Researcher: Which surface does this nanobody cover on its target, a Crp/Fnr family transcriptional regulator from Pseudomonadota?

Target: MNPNPISADERRLLKRLRALGPAERETLLAFADFLAARAEPSSRPPAVAREPRPVPRPEQESVVGAIKRLSQSYDMLERDVLLHETSALMSAHVLQGRSAHAVIDELEALFARHYHDYRARIAAQD

Starting binder: QVQLVESGGGLVQAGGSLRLSCAASGSIFSRYVMGWYRQAPGKQRELVAAITTGGIAYYADSVKGRFTLSRDNAKNTVYLQMNSLKPEDTAVYYCNVIGGSGYWGQGTQVTVSS

The predicted pose of the binder on its target:
Amino acid sequence: MNPNPISADERRLLKRLRALGPAERETLLAFADFLAARAEPSSRPPAVAREPRPVPRPEQESVVGAIKRLSQSYDMLERDVLLHETSALMSAHVLQGRSAHAVIDELEALFARHYHDYRARIAAQD
Amino acid sequence: QVQLVESGGGLVQAGGSLRLSCAASGSIFSRYVMGWYRQAPGKQRELVAAITTGGIAYYADSVKGRFTLSRDNAKNTVYLQMNSLKPEDTAVYYCNVIGGSGYWGQGTQVTVSS
């Protein structure tokens, strides 16, 4: 039985995925998951700041795992606001050889800073 | 229930300094981002400073350059050094894990007189 036809974009993506090594393939899939994941901001700024869920940092963690954990913990932050900076940190790990531990430290600081900005915006809406 | 005990508050004149401490029970401390919050009467609790598990600190604009946050994982303690204090810094100060909103200690009162 023939599979359903796939789009040109899907064929292009599959071709590139098949050409990647295991580490690059994992990174591509994780970023696709990050972009596809739904943020849970209200459609309007909330009257009271939402708190992140407290999730402990694992003793061993990949950069991909950390982005997922922090995105789940800080679900009030919009992913498009974070997109540029998280991509830069992922590139620093994958392309420039920075250690996962150091990049994860910077990811935690990034999310914490954006959370501070979020709370400041809520506090200013009086 | 997790316990966080704040100390080091007091009455101080404007321009003065105080050093707050937060002692945490259990193993909660080293694996969480820790924060200092403050609440003035009639206002919402605001996040003043946070420190990541790796020791990178971030500050609200209102306290940046005046407050310094550090952590000692061996002692399960977070320190907030507050310099150049202003009357608007008057509040009850609380420490907590970022996102641990259900478990607040008694806090420590900081009063800055003009």

Modeller: A proline-rich loop around target Pro54 and a helical face around target Glu108 and His116. Numbering is sequential along each chain, without an antibody scheme. All structures and outcomes here are computed, with no experiment behind them.

Researcher: In the binder's CDR1, Val33 just grazes target Glu108. In which direction does Val33Ile push binding?

Modeller: Predicted binding stays about level, so the starting design remains the running best. Isoleucine rests against Glu108, but that apparently adds little.

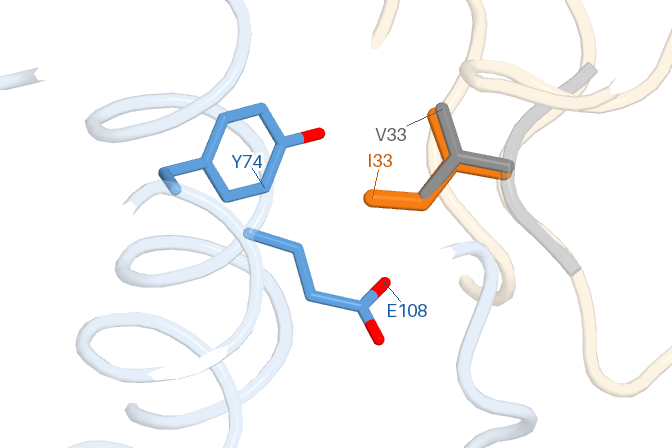
Val33Ile near target Tyr74 and Glu108, with the old side chain gray, the new one orange and target residues blue. Throughout, dashed lines are the polar contacts of just the one model drawn; the discussion ignores those that don't recur across predictions.

Researcher: Ile56 in CDR2 lies against target Asp105 and Ala109. Does Ile56Ser compromise recognition?

Modeller: No, predicted recognition is essentially unaffected, and the running best stands. Serine only brushes Ala109, while binder Ile98 gains target Tyr115, perhaps compensating.

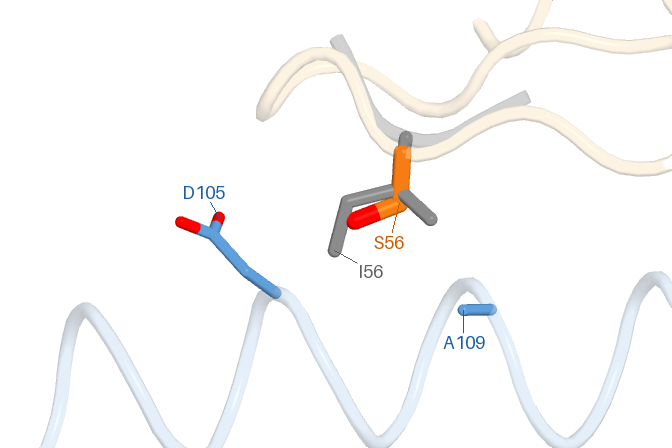
Ile56Ser beside target Asp105 and Ala109.

Researcher: Thr52 in CDR2 sits against target Glu108 and Ala109. Tell me what Thr52Ile does to affinity.

Modeller: It lowers predicted affinity sharply. No reliable pose emerges, so I can only suggest that the larger, nonpolar side chain fits poorly against the helix.

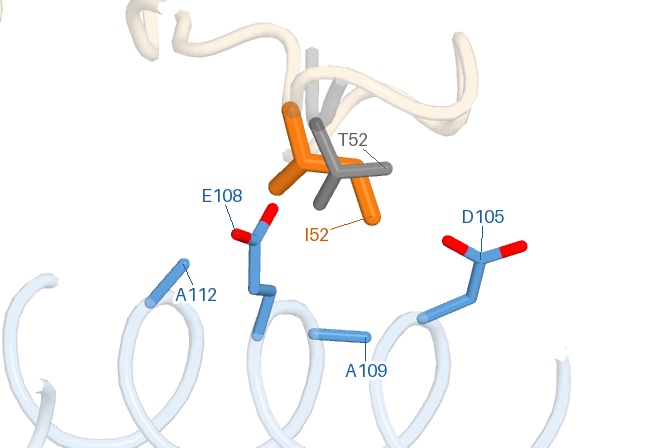
Thr52Ile with target Asp105, Glu108, Ala109 and Ala112.

Researcher: Ile98 in CDR3 contacts target Pro52 and Tyr74. Does Ile98Leu make the binder stick better?

Modeller: Yes, predicted binding improves, and this becomes the running best. Leucine keeps only Pro52, so the contacts don't explain the gain. Branching farther from the backbone may ease the fit.

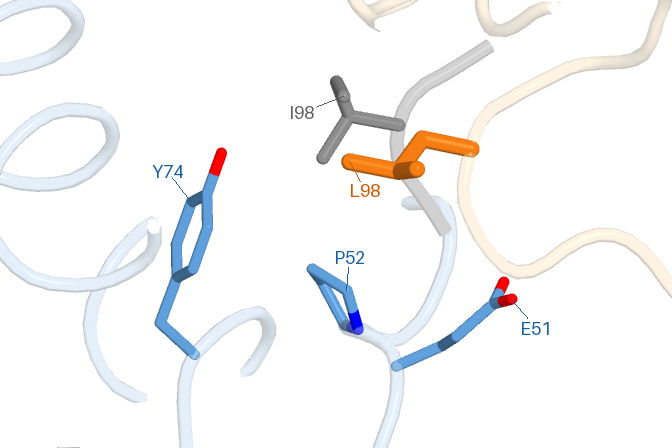
Ile98Leu near target Glu51, Pro52 and Tyr74.

Researcher: Thr53 in CDR2 nestles against target Arg57 and Glu108, hydrogen bonding to both. Does Thr53Ser tighten or loosen the complex?

Modeller: It loosens the modelled complex. Serine preserves the hydrogen bonds but loses the packing, suggesting that threonine's methyl group matters too.

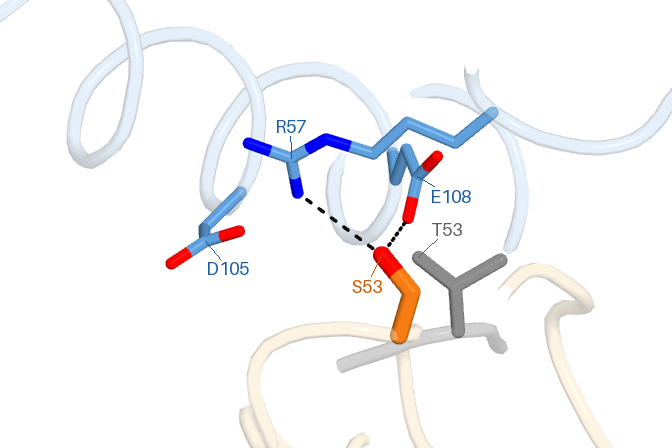
Thr53Ser with target Arg57, Asp105 and Glu108.

Researcher: Arg31 in CDR1 touches target Pro56 and Arg57, shares a backbone hydrogen bond with the latter, and forms a salt bridge with target Glu59. Which way does Arg31Asp push binding?

Modeller: Steeply downward, in the prediction. The Pro56 contact and backbone bond survive, but the salt bridge and Arg57 packing go. Aspartate is short, and its negative charge probably repels Glu59.

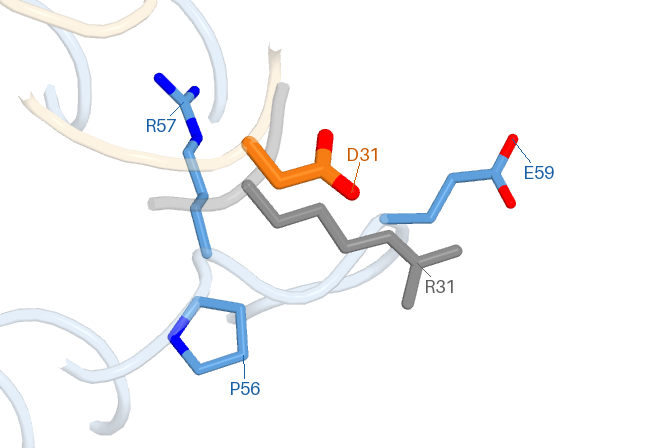
Arg31Asp beside target Pro56, Arg57 and Glu59.

Researcher: Binder Leu98 rests on target Pro52. Does Leu98Lys compromise recognition?

Modeller: Yes, predicted recognition suffers badly. The binder has no dependable placement, possibly because burying a charge beside proline's nonpolar ring is costly.

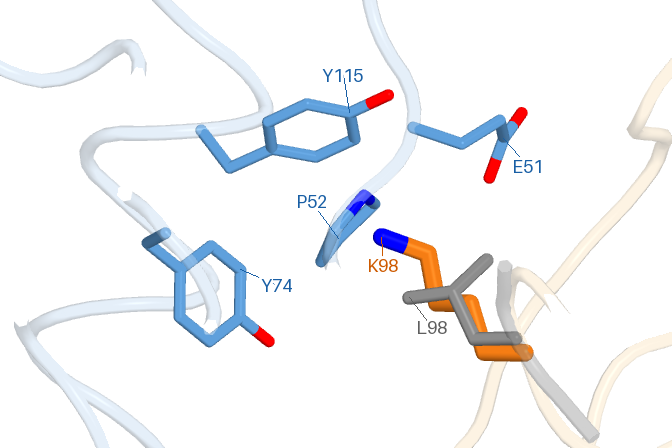
Leu98Lys among target Glu51, Pro52, Tyr74 and Tyr115.

Researcher: Tyr32 in CDR1 lies along target Pro54, Val55 and Pro56. What does Tyr32His do to affinity?

Modeller: It lowers predicted affinity. Histidine reaches both prolines but loses Val55, so its smaller, more polar ring probably covers this nonpolar stretch less well.

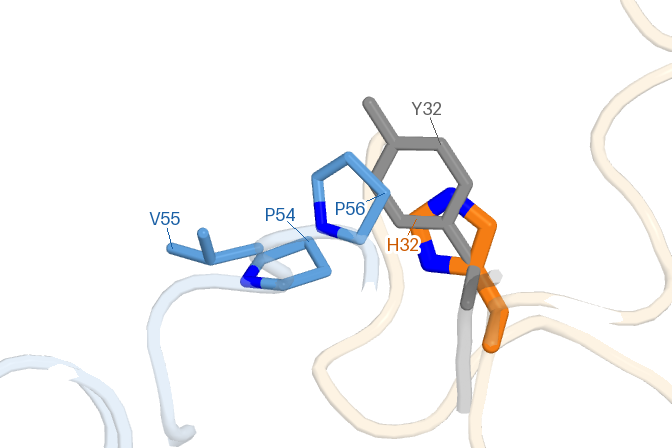
Tyr32His with target Pro54, Val55 and Pro56.

Researcher: Back at binder Arg31, with its salt bridge to target Glu59, does Arg31Trp make the binder stick better?

Modeller: No, predicted binding is far worse, and the pose is uncertain. As with aspartate, losing the positive charge is a plausible cause, and bulk seems no replacement.

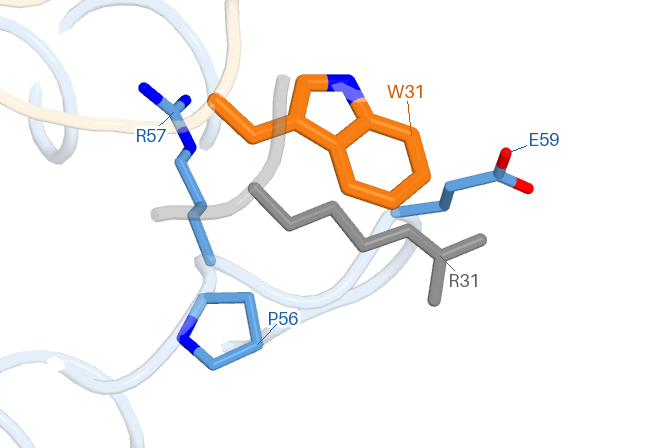
Arg31Trp near target Pro56, Arg57 and Glu59.

Researcher: Does Tyr32Glu, replacing the ring that spans target Pro54 to Pro56, tighten or loosen the complex?

Modeller: It greatly loosens the modelled complex, leaving no trustworthy pose. A charged carboxylate is probably a poor partner for prolines, which pair well with aromatic faces.

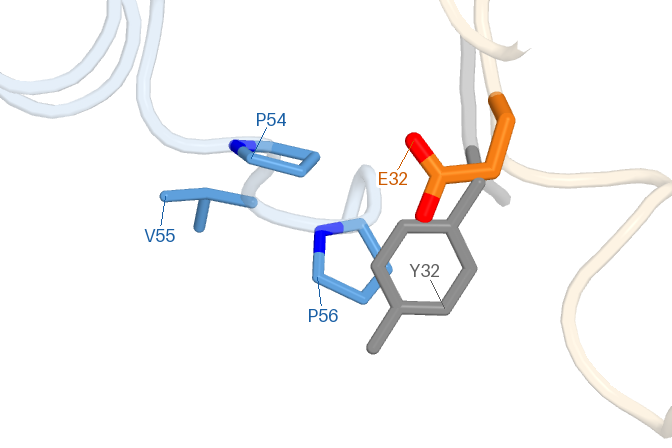
Tyr32Glu beside target Pro54, Val55 and Pro56.

Researcher: Gly99 in CDR3 hydrogen bonds through its backbone to target Glu51. In which direction does Gly99Glu push binding?

Modeller: Far downward, by prediction, with no convincing placement. A side chain may crowd the target loop, or the binder's backbone may need glycine's flexibility.

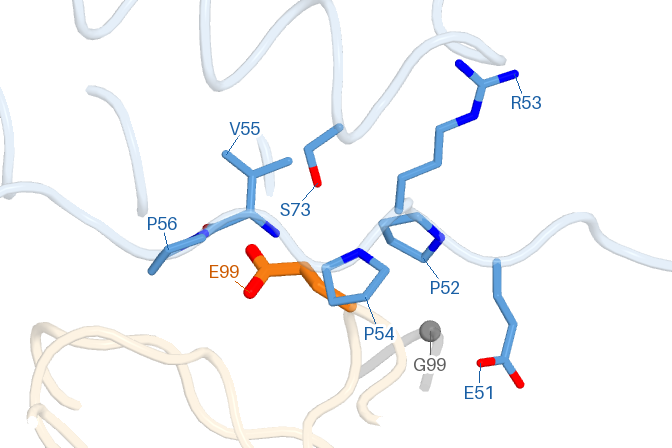
Gly99Glu laid onto the earlier design's pose, with target Glu51 through Pro56 and Ser73.

Researcher: Tyr32Ile also replaces the ring lying on target Pro54, Val55 and Pro56. Does it compromise recognition?

Modeller: Yes, predicted recognition weakens. Isoleucine holds only Pro54. Taken together, the substitutions here suggest that a broad ring matters beyond hydrophobicity alone.

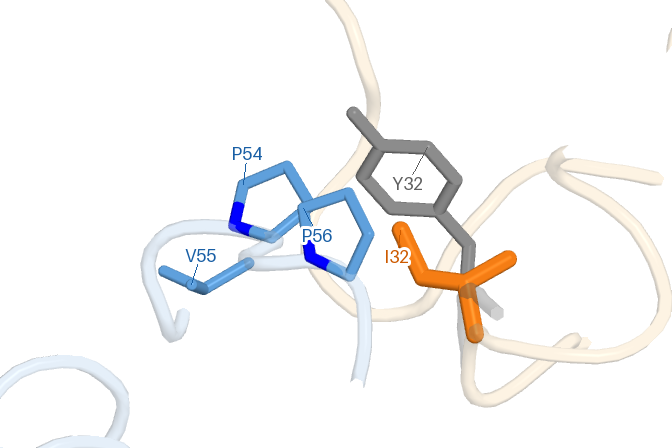
Tyr32Ile with target Pro54, Val55 and Pro56.

Researcher: In the running best, binder Val33 lightly touches target Tyr74. What does Val33Ile do to affinity in this trial?

Modeller: It raises predicted affinity and joins Leu98 in the running best. Isoleucine meets target Glu108. In the binder's framework, Tyr37 replaces Leu47 against target Arg119, while Gln44 contacts target Ala123 and hydrogen bonds to target Asp126. The same substitution is neutral alongside Ile98, so its benefit appears to depend on Leu98, perhaps through a shift in how the binder sits.

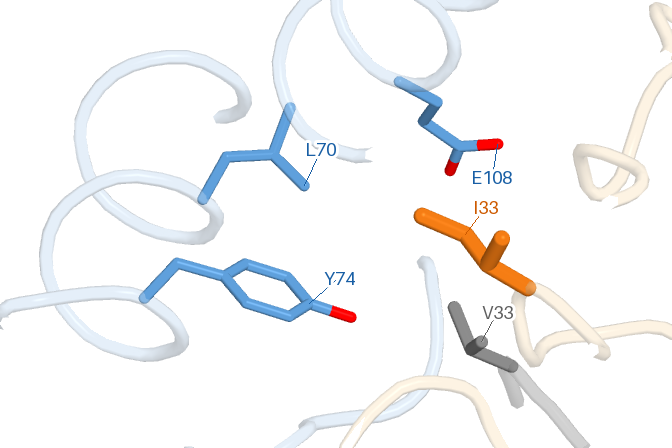
Val33Ile near target Leu70, Tyr74 and Glu108.

Researcher: Tyr58 in CDR2 leans on target Arg113 and His116, hydrogen bonding to the histidine. Does Tyr58Phe make the binder stick better?

Modeller: No, predicted binding worsens. Phenylalanine contacts target Ala109 and Arg113 but loses His116, and the new framework contacts disappear. The hydroxyl probably anchors the ring.

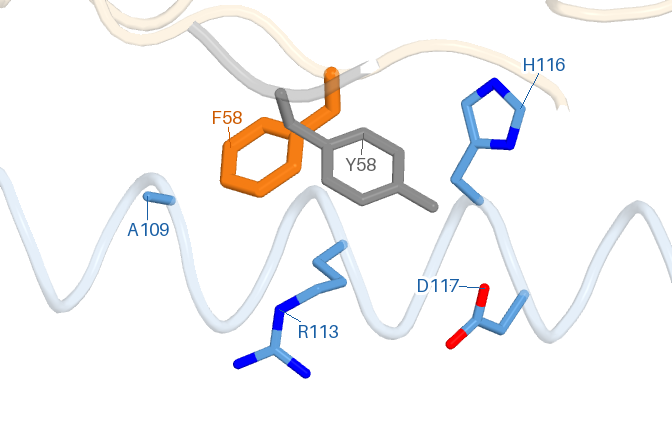
Tyr58Phe among target Ala109, Arg113, His116 and Asp117.

Researcher: Binder Ile56 now touches target Asp105, Glu106 and Ala109. Does Ile56Val tighten or loosen the complex?

Modeller: It loosens the modelled complex severely. Valine keeps only Ala109, and the new framework contacts go as binder Leu47 returns to target Arg119. Size alone can't explain this, since the starting design tolerates serine. The present arrangement may rely more on isoleucine's reach.

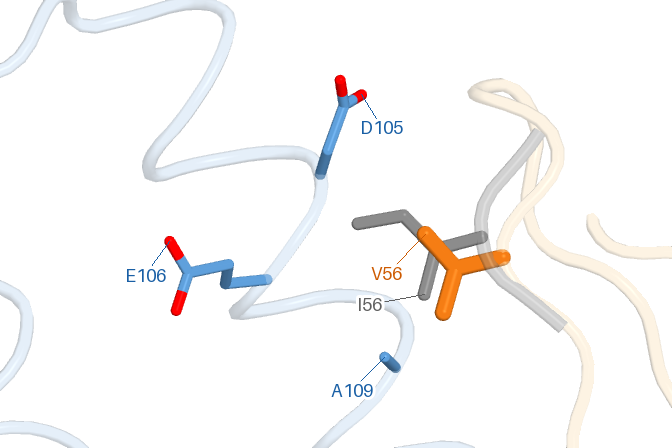
Ile56Val beside target Asp105, Glu106 and Ala109.

Researcher: Binder Thr53 still hydrogen bonds to target Arg57 and Glu108. Which way does Thr53Tyr push binding?

Modeller: Downward, in the model. Tyrosine lies against Arg57 without those bonds. Some framework packing also goes, as does a backbone hydrogen bond from binder Leu98 to target Tyr74. The ring seems too long to place its hydroxyl where threonine does.

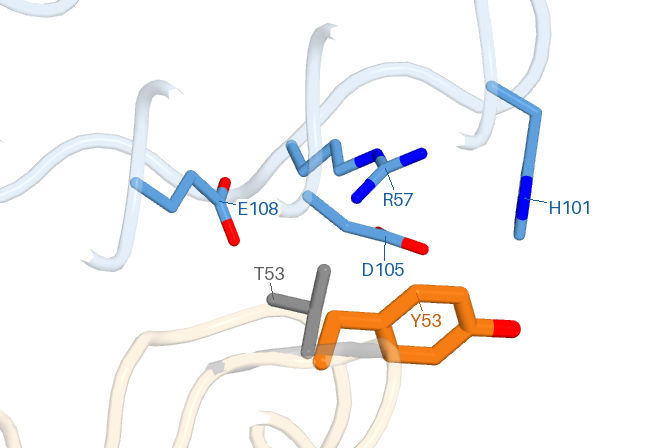
Thr53Tyr with target Arg57, His101, Asp105 and Glu108.

Researcher: Binder Gly99 now skims target Glu51, Pro52, Pro54 and Tyr115. Does Gly99Tyr compromise recognition?

Modeller: Yes, predicted recognition falls drastically, with no settled pose. Glutamate and tyrosine faring alike points to limited room or backbone geometry more than charge.

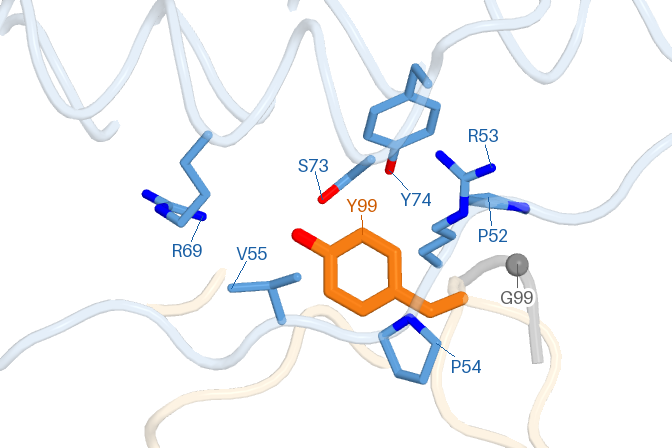
Gly99Tyr near target Pro52 through Val55, Arg69, Ser73 and Tyr74.

Researcher: Ser101 in CDR3 makes glancing contact with target Glu51. Tell me what Ser101Pro does to affinity.

Modeller: It lowers expected affinity. Proline has no lasting target contact. Binder Leu47 gains target Tyr115, but packing by binder Tyr37 and Gln44 goes, along with Leu98's backbone bond. Proline's rigidity may reshape CDR3.

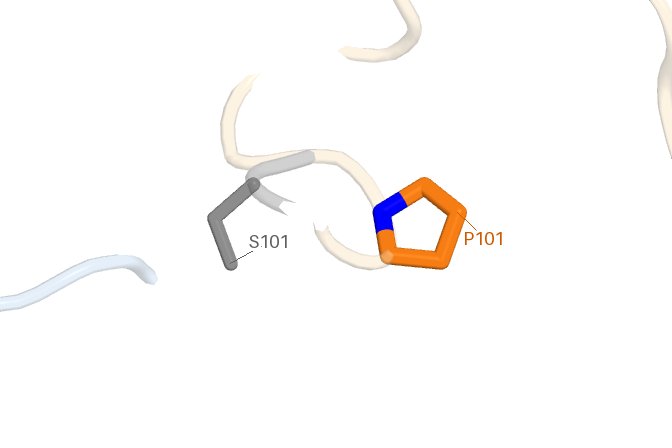
Ser101Pro with the old binder laid onto the new pose and no target residue close enough to draw.

Researcher: Gly54 in CDR2 brushes target Arg57, Asp105 and Glu108. Does Gly54Ser make the binder stick better?

Modeller: No, predicted binding is much worse. Serine touches Asp105 and hydrogen bonds to it, but packing against target Glu106, Arg119 and Ala123 is lost elsewhere. The added side chain may nudge the whole binder out of position.

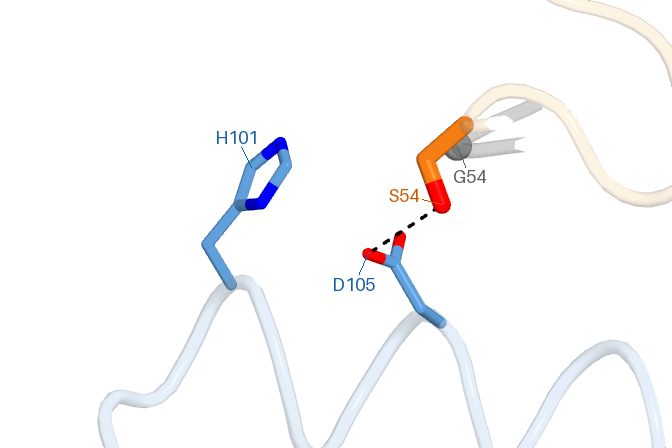
Gly54Ser beside target His101 and Asp105.

Researcher: Which design is best overall?

Modeller: Val33Ile+Ile98Leu. Its predicted binding is far better than the starting design's, though confidence in the interface is moderate.

Final binder: QVQLVESGGGLVQAGGSLRLSCAASGSIFSRYIMGWYRQAPGKQRELVAAITTGGIAYYADSVKGRFTLSRDNAKNTVYLQMNSLKPEDTAVYYCNVLGGSGYWGQGTQVTVSS

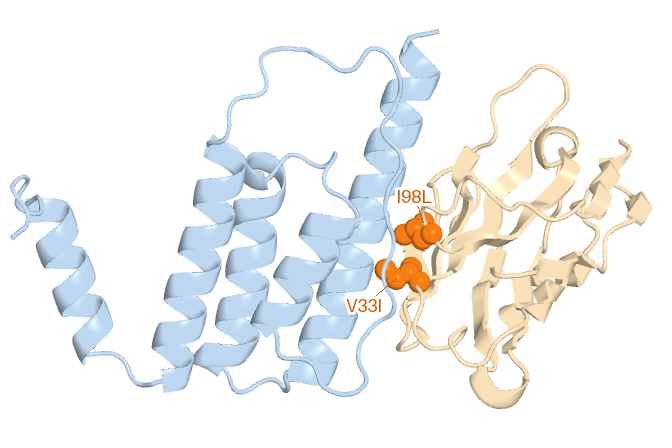
The final complex, with the target pale blue, the binder pale orange and the Val33Ile+Ile98Leu side chains as orange spheres.

Researcher: What does this target want from a binder?

Modeller: Along the target loop, the predictions favor a long, positive side chain at binder position 31 for Glu59, and a broad aromatic ring at 32 over Pro54 to Pro56. They favor nonpolar Ile33 and Leu98 together, with the leucine finally lying against target Tyr74, Ala112 and Tyr115.

Along the helix, they favor the binder's compact Thr52, both the hydroxyl and methyl of Thr53, the full length of Ile56 in this background, and Tyr58's hydroxyl for target His116. Framework contacts with target Arg119, Ala123 and Asp126 accompany the best design.

They disfavor replacing binder Gly54 or Gly99, putting acids at 31 or 32, lysine at 98 or proline at 101, and adding bulk at 31, 52 or 53.